# Design review: a nanobody against arsenate reductase

Target, arsenate reductase: MRKFYYLSSCDTCQKIMKTLDLPKDVELIDIKQTNIDAKTLDWLKEKVGSYEGMFSKRAMKFRSQGLHEMNLTEADYRKYMLEEYTFLKRPFVIYDEHVWIGNAKKEVESAREFFAKNK

Starting nanobody, numbered sequentially along the chain: EVQLVESGGGLVQPGGSLRLSCAASGFTFSDYDMYWVRQAPGKGLEWVATIDWKGIKKYYVDSVKGRFTISRDNAKKSLYLQMNSLRAEDTAVYYCARENIDGSDDDDDELENLYRGQGTLVTVSS

Predicted starting complex, target first:
Amino acid sequence: MRKFYYLSSCDTCQKIMKTLDLPKDVELIDIKQTNIDAKTLDWLKEKVGSYEGMFSKRAMKFRSQGLHEMNLTEADYRKYMLEEYTFLKRPFVIYDEHVWIGNAKKEVESAREFFAKNK
Amino acid sequence: EVQLVESGGGLVQPGGSLRLSCAASGFTFSDYDMYWVRQAPGKGLEWVATIDWKGIKKYYVDSVKGRFTISRDNAKKSLYLQMNSLRAEDTAVYYCARENIDGSDDDDDELENLYRGQGTLVTVSS
């Protein structure tokens, strides 16, 4: 329940990891080596409210596979994220019941404030 | 630090062939999916082809399927586009591109966020 999903080659993910100063019991998971599993993704969907909210439309495979022209359902977003790690927003920060998804400034600042208060 | 240098463009007759090359430096080439994008005169960027980091999965825009082949050589840090049966509508500046994995979730424009080189001009004309 304490996990950080990221890409080790992503400078933004590395900067966020530093900014958050994560507790040492948070497991670091490189999504290129180990993609997110269905159980964890489904649990996150219940916290976030949608699979689409965790899906990266910035991935060029979104265009390459023609998905940008389709009306995708929640089941579709779930399927593609389990098949291809580039469809995940990054990072995913899980700390007990708290979840932060992606690198938007407001999301990162919310996580930073949480970890600063709970040191 | 990321550098992509395209070459192999030129003037060719309809039905002709060209092979584009891209030399990559400043990053671990074998870790990244790679792309060709193009820009016809007076038009926006168009995605042309994708090859995954292993060189296994390849995707093409419909207008070039069966005519263009993307390939890569990870040992030489090079990306290629073999273009056969060229048509006038293929006239464009062609860019070698790498995904910007550092892109912001606050910005949704995937084509404009790519790292790309200066491009190489392909002109298909009688």

All structures and outcomes here are computed predictions, and none has been confirmed by experiment.

## 1. Positions 31, 50 and 59

The sequence containing aspartate 31 to asparagine, threonine 50 to arginine and tyrosine 59 to glutamine is predicted to bind far more loosely than the parent sequence, here the starting nanobody. In the parent, Asp31 forms a salt bridge with target Lys32, Thr50 hydrogen-bonds to target Ser64, and Tyr59 rests against target Ser64 and Gln65. The variant has no reliable modelled placement. Lost charge pairing or crowding by arginine could be responsible, and all three substitutions are dropped.

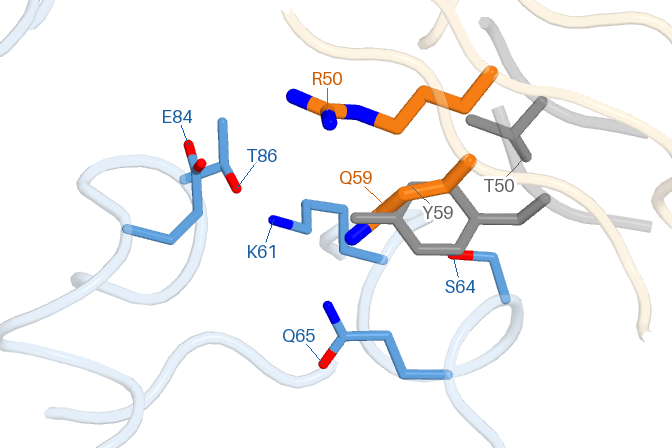
Tyrosine 59 to glutamine and threonine 50 to arginine, with old side chains gray, new ones orange and target residues, including Lys61, Ser64 and Gln65, blue. Each close-up shows one of several predicted models, with close polar atoms joined by dashes; the text goes by what most predictions agree on, which may be fewer bonds.

## 2. Positions 101 and 104

In the modelled complex, the variant with isoleucine 101 to valine and serine 104 to proline binds more favorably than the parent sequence. In CDR3, Val101 keeps the contact with target Cys10 and the backbone hydrogen bond to Arg90, while trading Ser9 for Leu7. Pro104, like serine, only grazes target Arg58 and Asn103, but may stiffen the loop. Binder Lys57 gains a salt bridge to target Glu84, while binder Asp105 loses one to target Arg58. Both substitutions carry forward, their contributions unresolved.

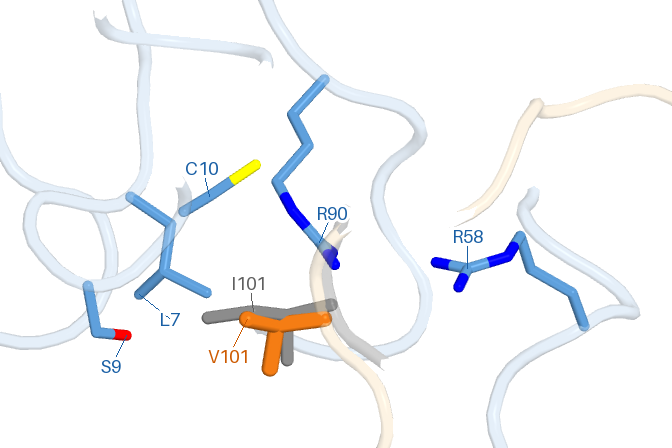
Isoleucine 101 to valine, with target Leu7, Ser9, Cys10 and Arg90.

## 3. Positions 32 and 101

The predicted binding verdict on tyrosine 32 to phenylalanine with valine 101 to serine: much worse. The parent's Tyr32 lies against target Ser9, and its Val101 against Leu7 and Cys10. The variant cannot be placed with confidence, though a small polar serine plausibly suits those two nonpolar target side chains poorly. The parent sequence stays.

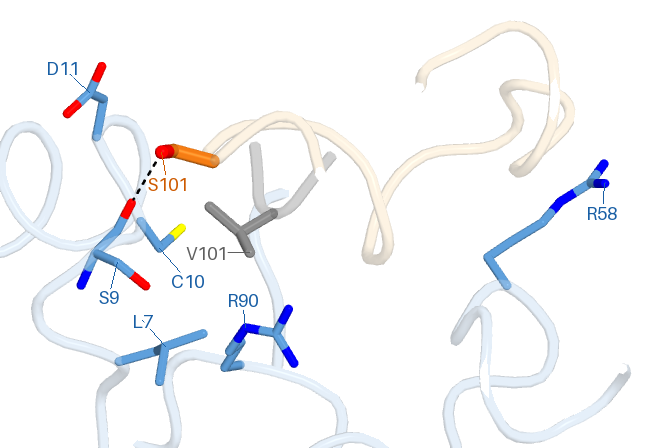
Valine 101 to serine, with target Leu7, Cys10 and Arg90.

## 4. Positions 32 and 35

The variant with tyrosine 32 to phenylalanine and tyrosine 35 to phenylalanine gains predicted affinity. Both CDR1 rings keep their partners, target Ser9 for Phe32 and target Met60 for Phe35. Shedding a hydroxyl may suit the nonpolar methionine, but the contacts do not clearly explain the gain, and binder Asp33 now approaches the like-charged target Glu84. Both substitutions are kept. Since Phe32 is tolerated here, Ser101 is the likelier liability in variant 3.

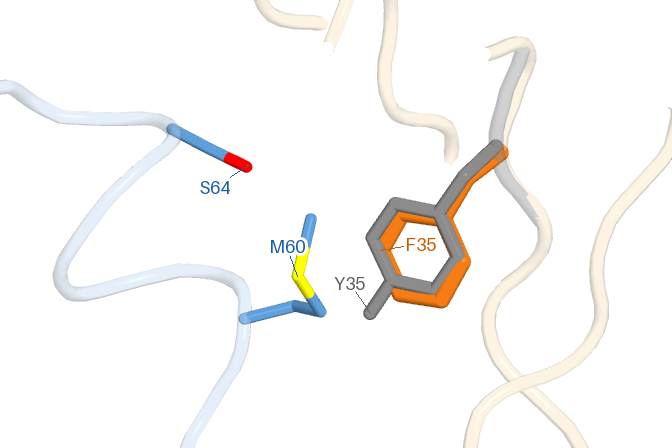
Tyrosine 35 to phenylalanine, with target Met60 and Ser64.

## 5. Positions 50, 52 and 102

Consider threonine 50 to phenylalanine, aspartate 52 to glycine and aspartate 102 to isoleucine. Together they are predicted to hurt binding severely. The parent's Asp102 hydrogen-bonds to the backbone of target Asp11 and Thr12, and its Thr50 to target Ser64, while Asp52 hardly reaches target Lys61. No dependable complex emerges, possibly because neither the isoleucine nor the phenylalanine side chain can make those bonds. None of the three is retained.

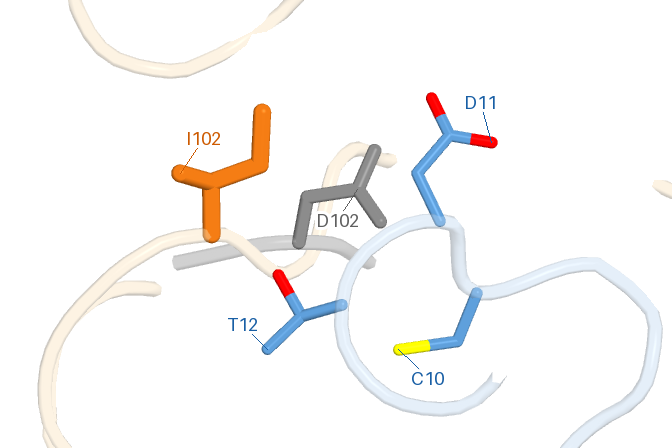
Aspartate 102 to isoleucine, with target Cys10, Asp11 and Thr12.

## 6. Positions 33 and 105

Changing aspartate 33 to phenylalanine and aspartate 105 to tyrosine greatly weakens predicted binding. In the parent, Asp33 pairs with target Lys61, while Asp105 sits against target Lys89 and Gly102 and hydrogen-bonds to Asn103. The new contacts are uncertain, but bulky neutral rings probably make poor replacements for small acids beside lysines. The parent sequence stands.

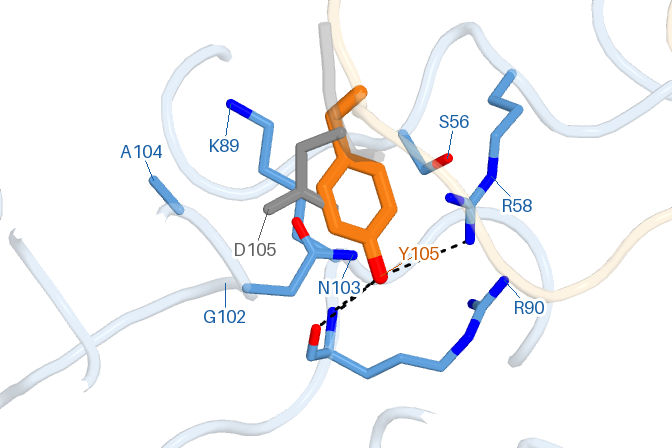
Aspartate 105 to tyrosine, with target Arg58, Lys89, Gly102 and Asn103.

## 7. Positions 31 and 100

The sequence containing aspartate 31 to arginine and asparagine 100 to serine is expected to bind far more loosely. Arginine puts a positive charge where Asp31 pairs with target Lys32. Binder Asn100 bonds to target Arg58 through its backbone, which serine could in principle also do. With no trustworthy placement, position 31 is only a suspect, although variant 1 also removes its charge. Neither substitution is kept.

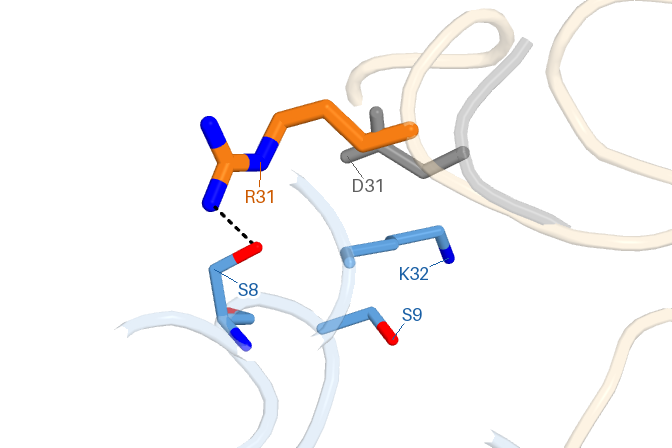
Aspartate 31 to arginine, with target Ser8, Ser9 and Lys32.

## 8. Positions 58, 101 and 104

In the modelled complex, the variant with lysine 58 to isoleucine, valine 101 to leucine and proline 104 to serine binds about as favorably as the parent sequence. Binder position 58 has no lasting target contact in either form. Leu101 keeps target Leu7 and Cys10 and also leans on Ser9 and Arg90. The backbones of binder Gly103 and Ser104 take over from Asn100 in bonding to target Arg58. A larger aliphatic residue thus seems tolerable at 101, but the parent sequence stays.

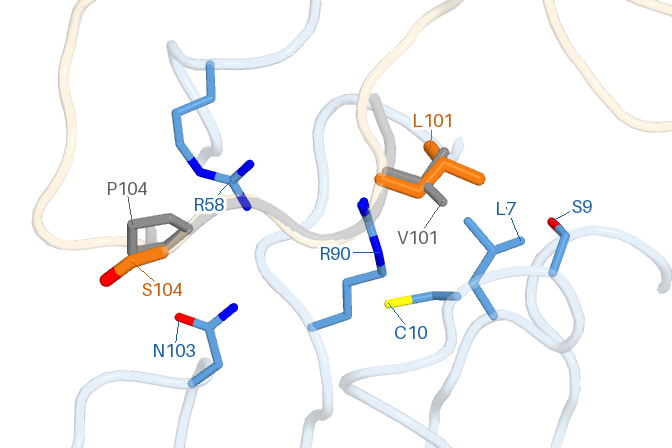
Valine 101 to leucine and proline 104 to serine, with target Leu7, Cys10, Arg58 and Arg90.

## 9. Positions 101 and 104

The predicted binding verdict on valine 101 to serine with proline 104 to serine: much worse. Ser101 still touches target Cys10 and hydrogen-bonds to the Ser9 backbone, but gives up Leu7 and the bond to Arg90. Binder Ser104 bonds to target Arg58 as in variant 8, where it is tolerated. This again suggests that position 101 needs a nonpolar side chain. The variant is set aside.

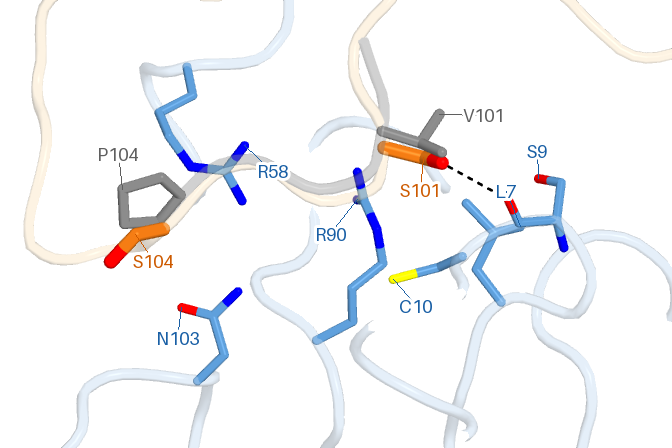
Valine 101 to serine and proline 104 to serine, with target Leu7, Ser9, Cys10 and Arg58.

## 10. Positions 30 and 104

The variant with serine 30 to tyrosine and proline 104 to glutamine loses predicted affinity. Neither residue at 30 engages the target consistently. Gln104 gains a backbone hydrogen bond to target Arg58, while binder Asn100 loses its own and Asp105 leaves target Gly102. Variant 8 shows a similar exchange at Arg58 without a penalty, so the cause is unclear. The parent sequence is retained.

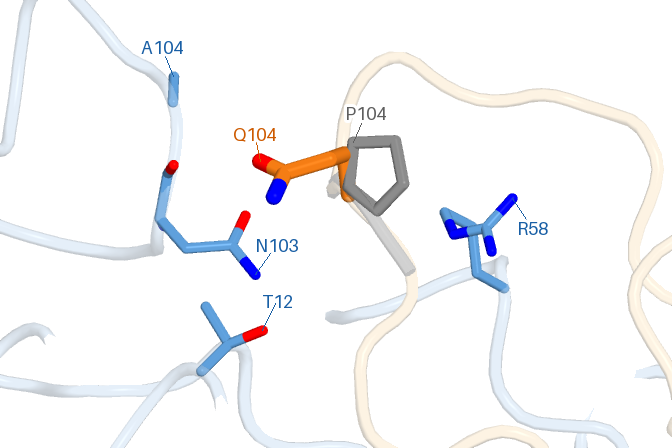
Proline 104 to glutamine, with target Thr12, Arg58 and Asn103.

## 11. Positions 111 and 112

Consider leucine 111 to phenylalanine and glutamate 112 to lysine. The pair is predicted to help binding. Phe111 meets target Met60 and Arg63, as leucine does, and its broad ring may cover their long side chains better. Position 112 makes no stable contact, though reversing its charge could ease repulsion within the acidic CDR3. Binder Trp47 gains a hydrogen bond to target Ser64, and binder Glu99 now reaches target Ala59 and the Met60 backbone. Both substitutions carry forward.

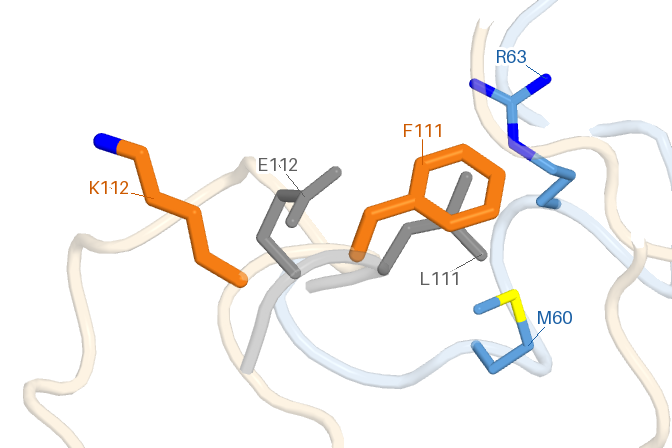
Leucine 111 to phenylalanine and glutamate 112 to lysine, with target Met60 and Arg63.

## 12. Positions 102 and 103

Changing aspartate 102 to leucine and glycine 103 to glutamine sharply weakens predicted binding. Leucine lacks the carboxylate that bonds to the backbone of target Asp11 and Thr12. Glutamine adds bulk where the binder's glycine backbone bonds to target Asn103. Either could explain why no convincing complex forms, although losing Asp102 is common to this variant and variant 5. Both substitutions are dropped.

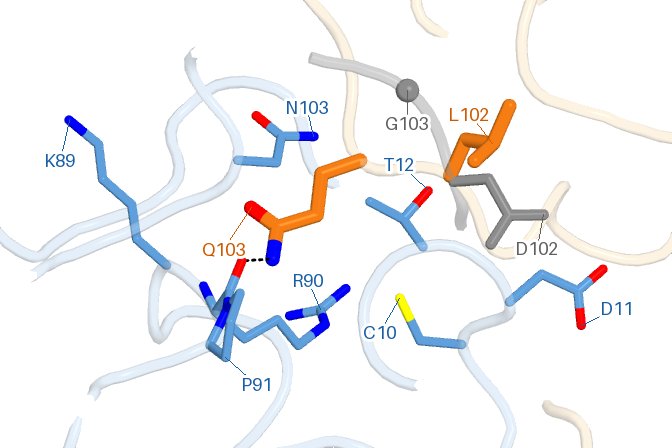
Aspartate 102 to leucine and glycine 103 to glutamine, with target Asp11, Thr12, Arg90 and Asn103.

## 13. Positions 59 and 101

The sequence containing tyrosine 59 to phenylalanine and valine 101 to isoleucine is predicted to bind more loosely. Phe59 preserves the contacts with target Ser64 and Gln65. Ile101 keeps target Cys10 and Arg90 and adds Ser9, but lacks the backbone bond to Arg58 that valine makes in the current parent. A preference for valine over isoleucine would agree with variant 2, though neither variant isolates it. The parent sequence stays.

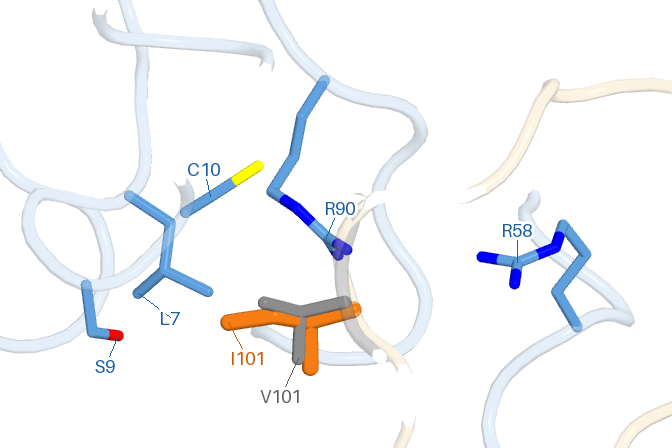
Valine 101 to isoleucine, with target Ser9, Cys10, Arg58 and Arg90.

## 14. Positions 108, 110 and 114

In the modelled complex, the variant with aspartate 108 to isoleucine, glutamate 110 to proline and leucine 114 to serine binds more favorably than the parent sequence. Ile108 settles against target Lys57, which aspartate only brushes. Pro110 keeps target Met60 but surrenders the salt bridge to Arg63, and Ser114 loses leucine's contact with Met60. The backbone of binder Asp107 gains a bond to target Arg58. New packing and a more constrained loop may outweigh the losses. All three substitutions are kept.

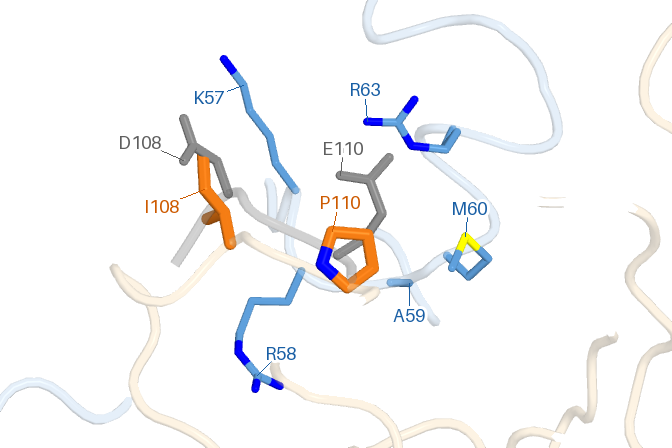
Glutamate 110 to proline and aspartate 108 to isoleucine, with target Lys57, Met60 and Arg63.

## 15. Positions 32 and 53

The predicted binding verdict on phenylalanine 32 to serine with tryptophan 53 to leucine: worse. Ser32 no longer reaches target Ser9. Leu53 still touches target Lys32 but cannot reproduce tryptophan's hydrogen bond to Tyr85. Binder Asp31 also loses its backbone bond to target Lys32, suggesting that one or both rings support this patch. Neither substitution is adopted.

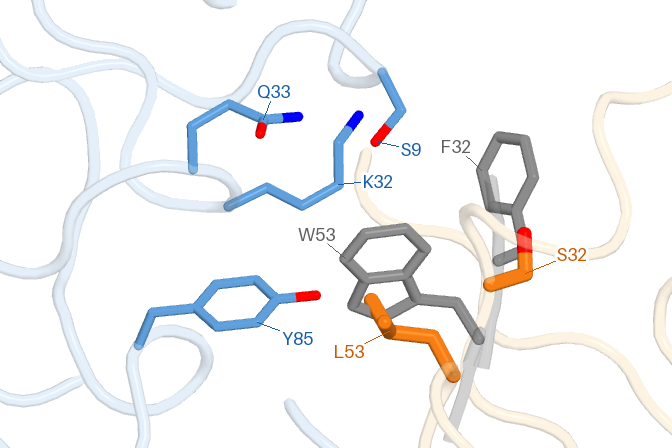
Tryptophan 53 to leucine and phenylalanine 32 to serine, with target Ser9, Lys32 and Tyr85.

## What the target wants from a binder

Variant 14 is the best design overall, with far better predicted binding than the starting nanobody.

Final sequence: EVQLVESGGGLVQPGGSLRLSCAASGFTFSDFDMFWVRQAPGKGLEWVATIDWKGIKKYYVDSVKGRFTISRDNAKKSLYLQMNSLRAEDTAVYYCARENVDGPDDDIDPFKNSYRGQGTLVTVSS

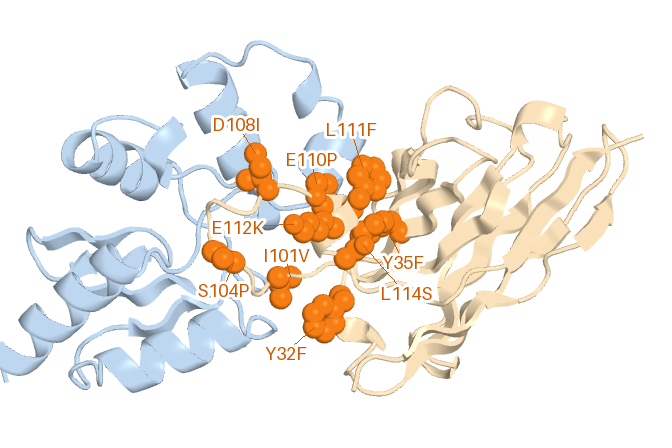
The whole final complex, with the target pale blue, the binder pale orange and side chains that differ from the start as orange spheres.

Because every variant combines substitutions, preferences at single positions remain inferences. In CDR3, the predictions favor an aliphatic residue at 101, valine or perhaps leucine, against target Leu7 and Cys10. Beside it, they favor keeping Asp102 on the backbone of target Asp11 and Thr12, and Gly103 and Asp105 at target Asn103.

Elsewhere, the predictions favor nonpolar binder surfaces: Phe35, Trp47, Pro110 and Phe111 around target Met60, Ile108 at target Lys57, and the rings of Phe32 and Trp53 at target Ser9 and Lys32. The favored design also retains Asp31 and Asp33 opposite target Lys32 and Lys61, and Thr50 and Tyr59 at target Ser64.

The clearest thing to avoid is serine at 101. Large predicted losses also accompany variants that remove the acid at 31, 33, 102 or 105, or put a bulky side chain at 50 or 103.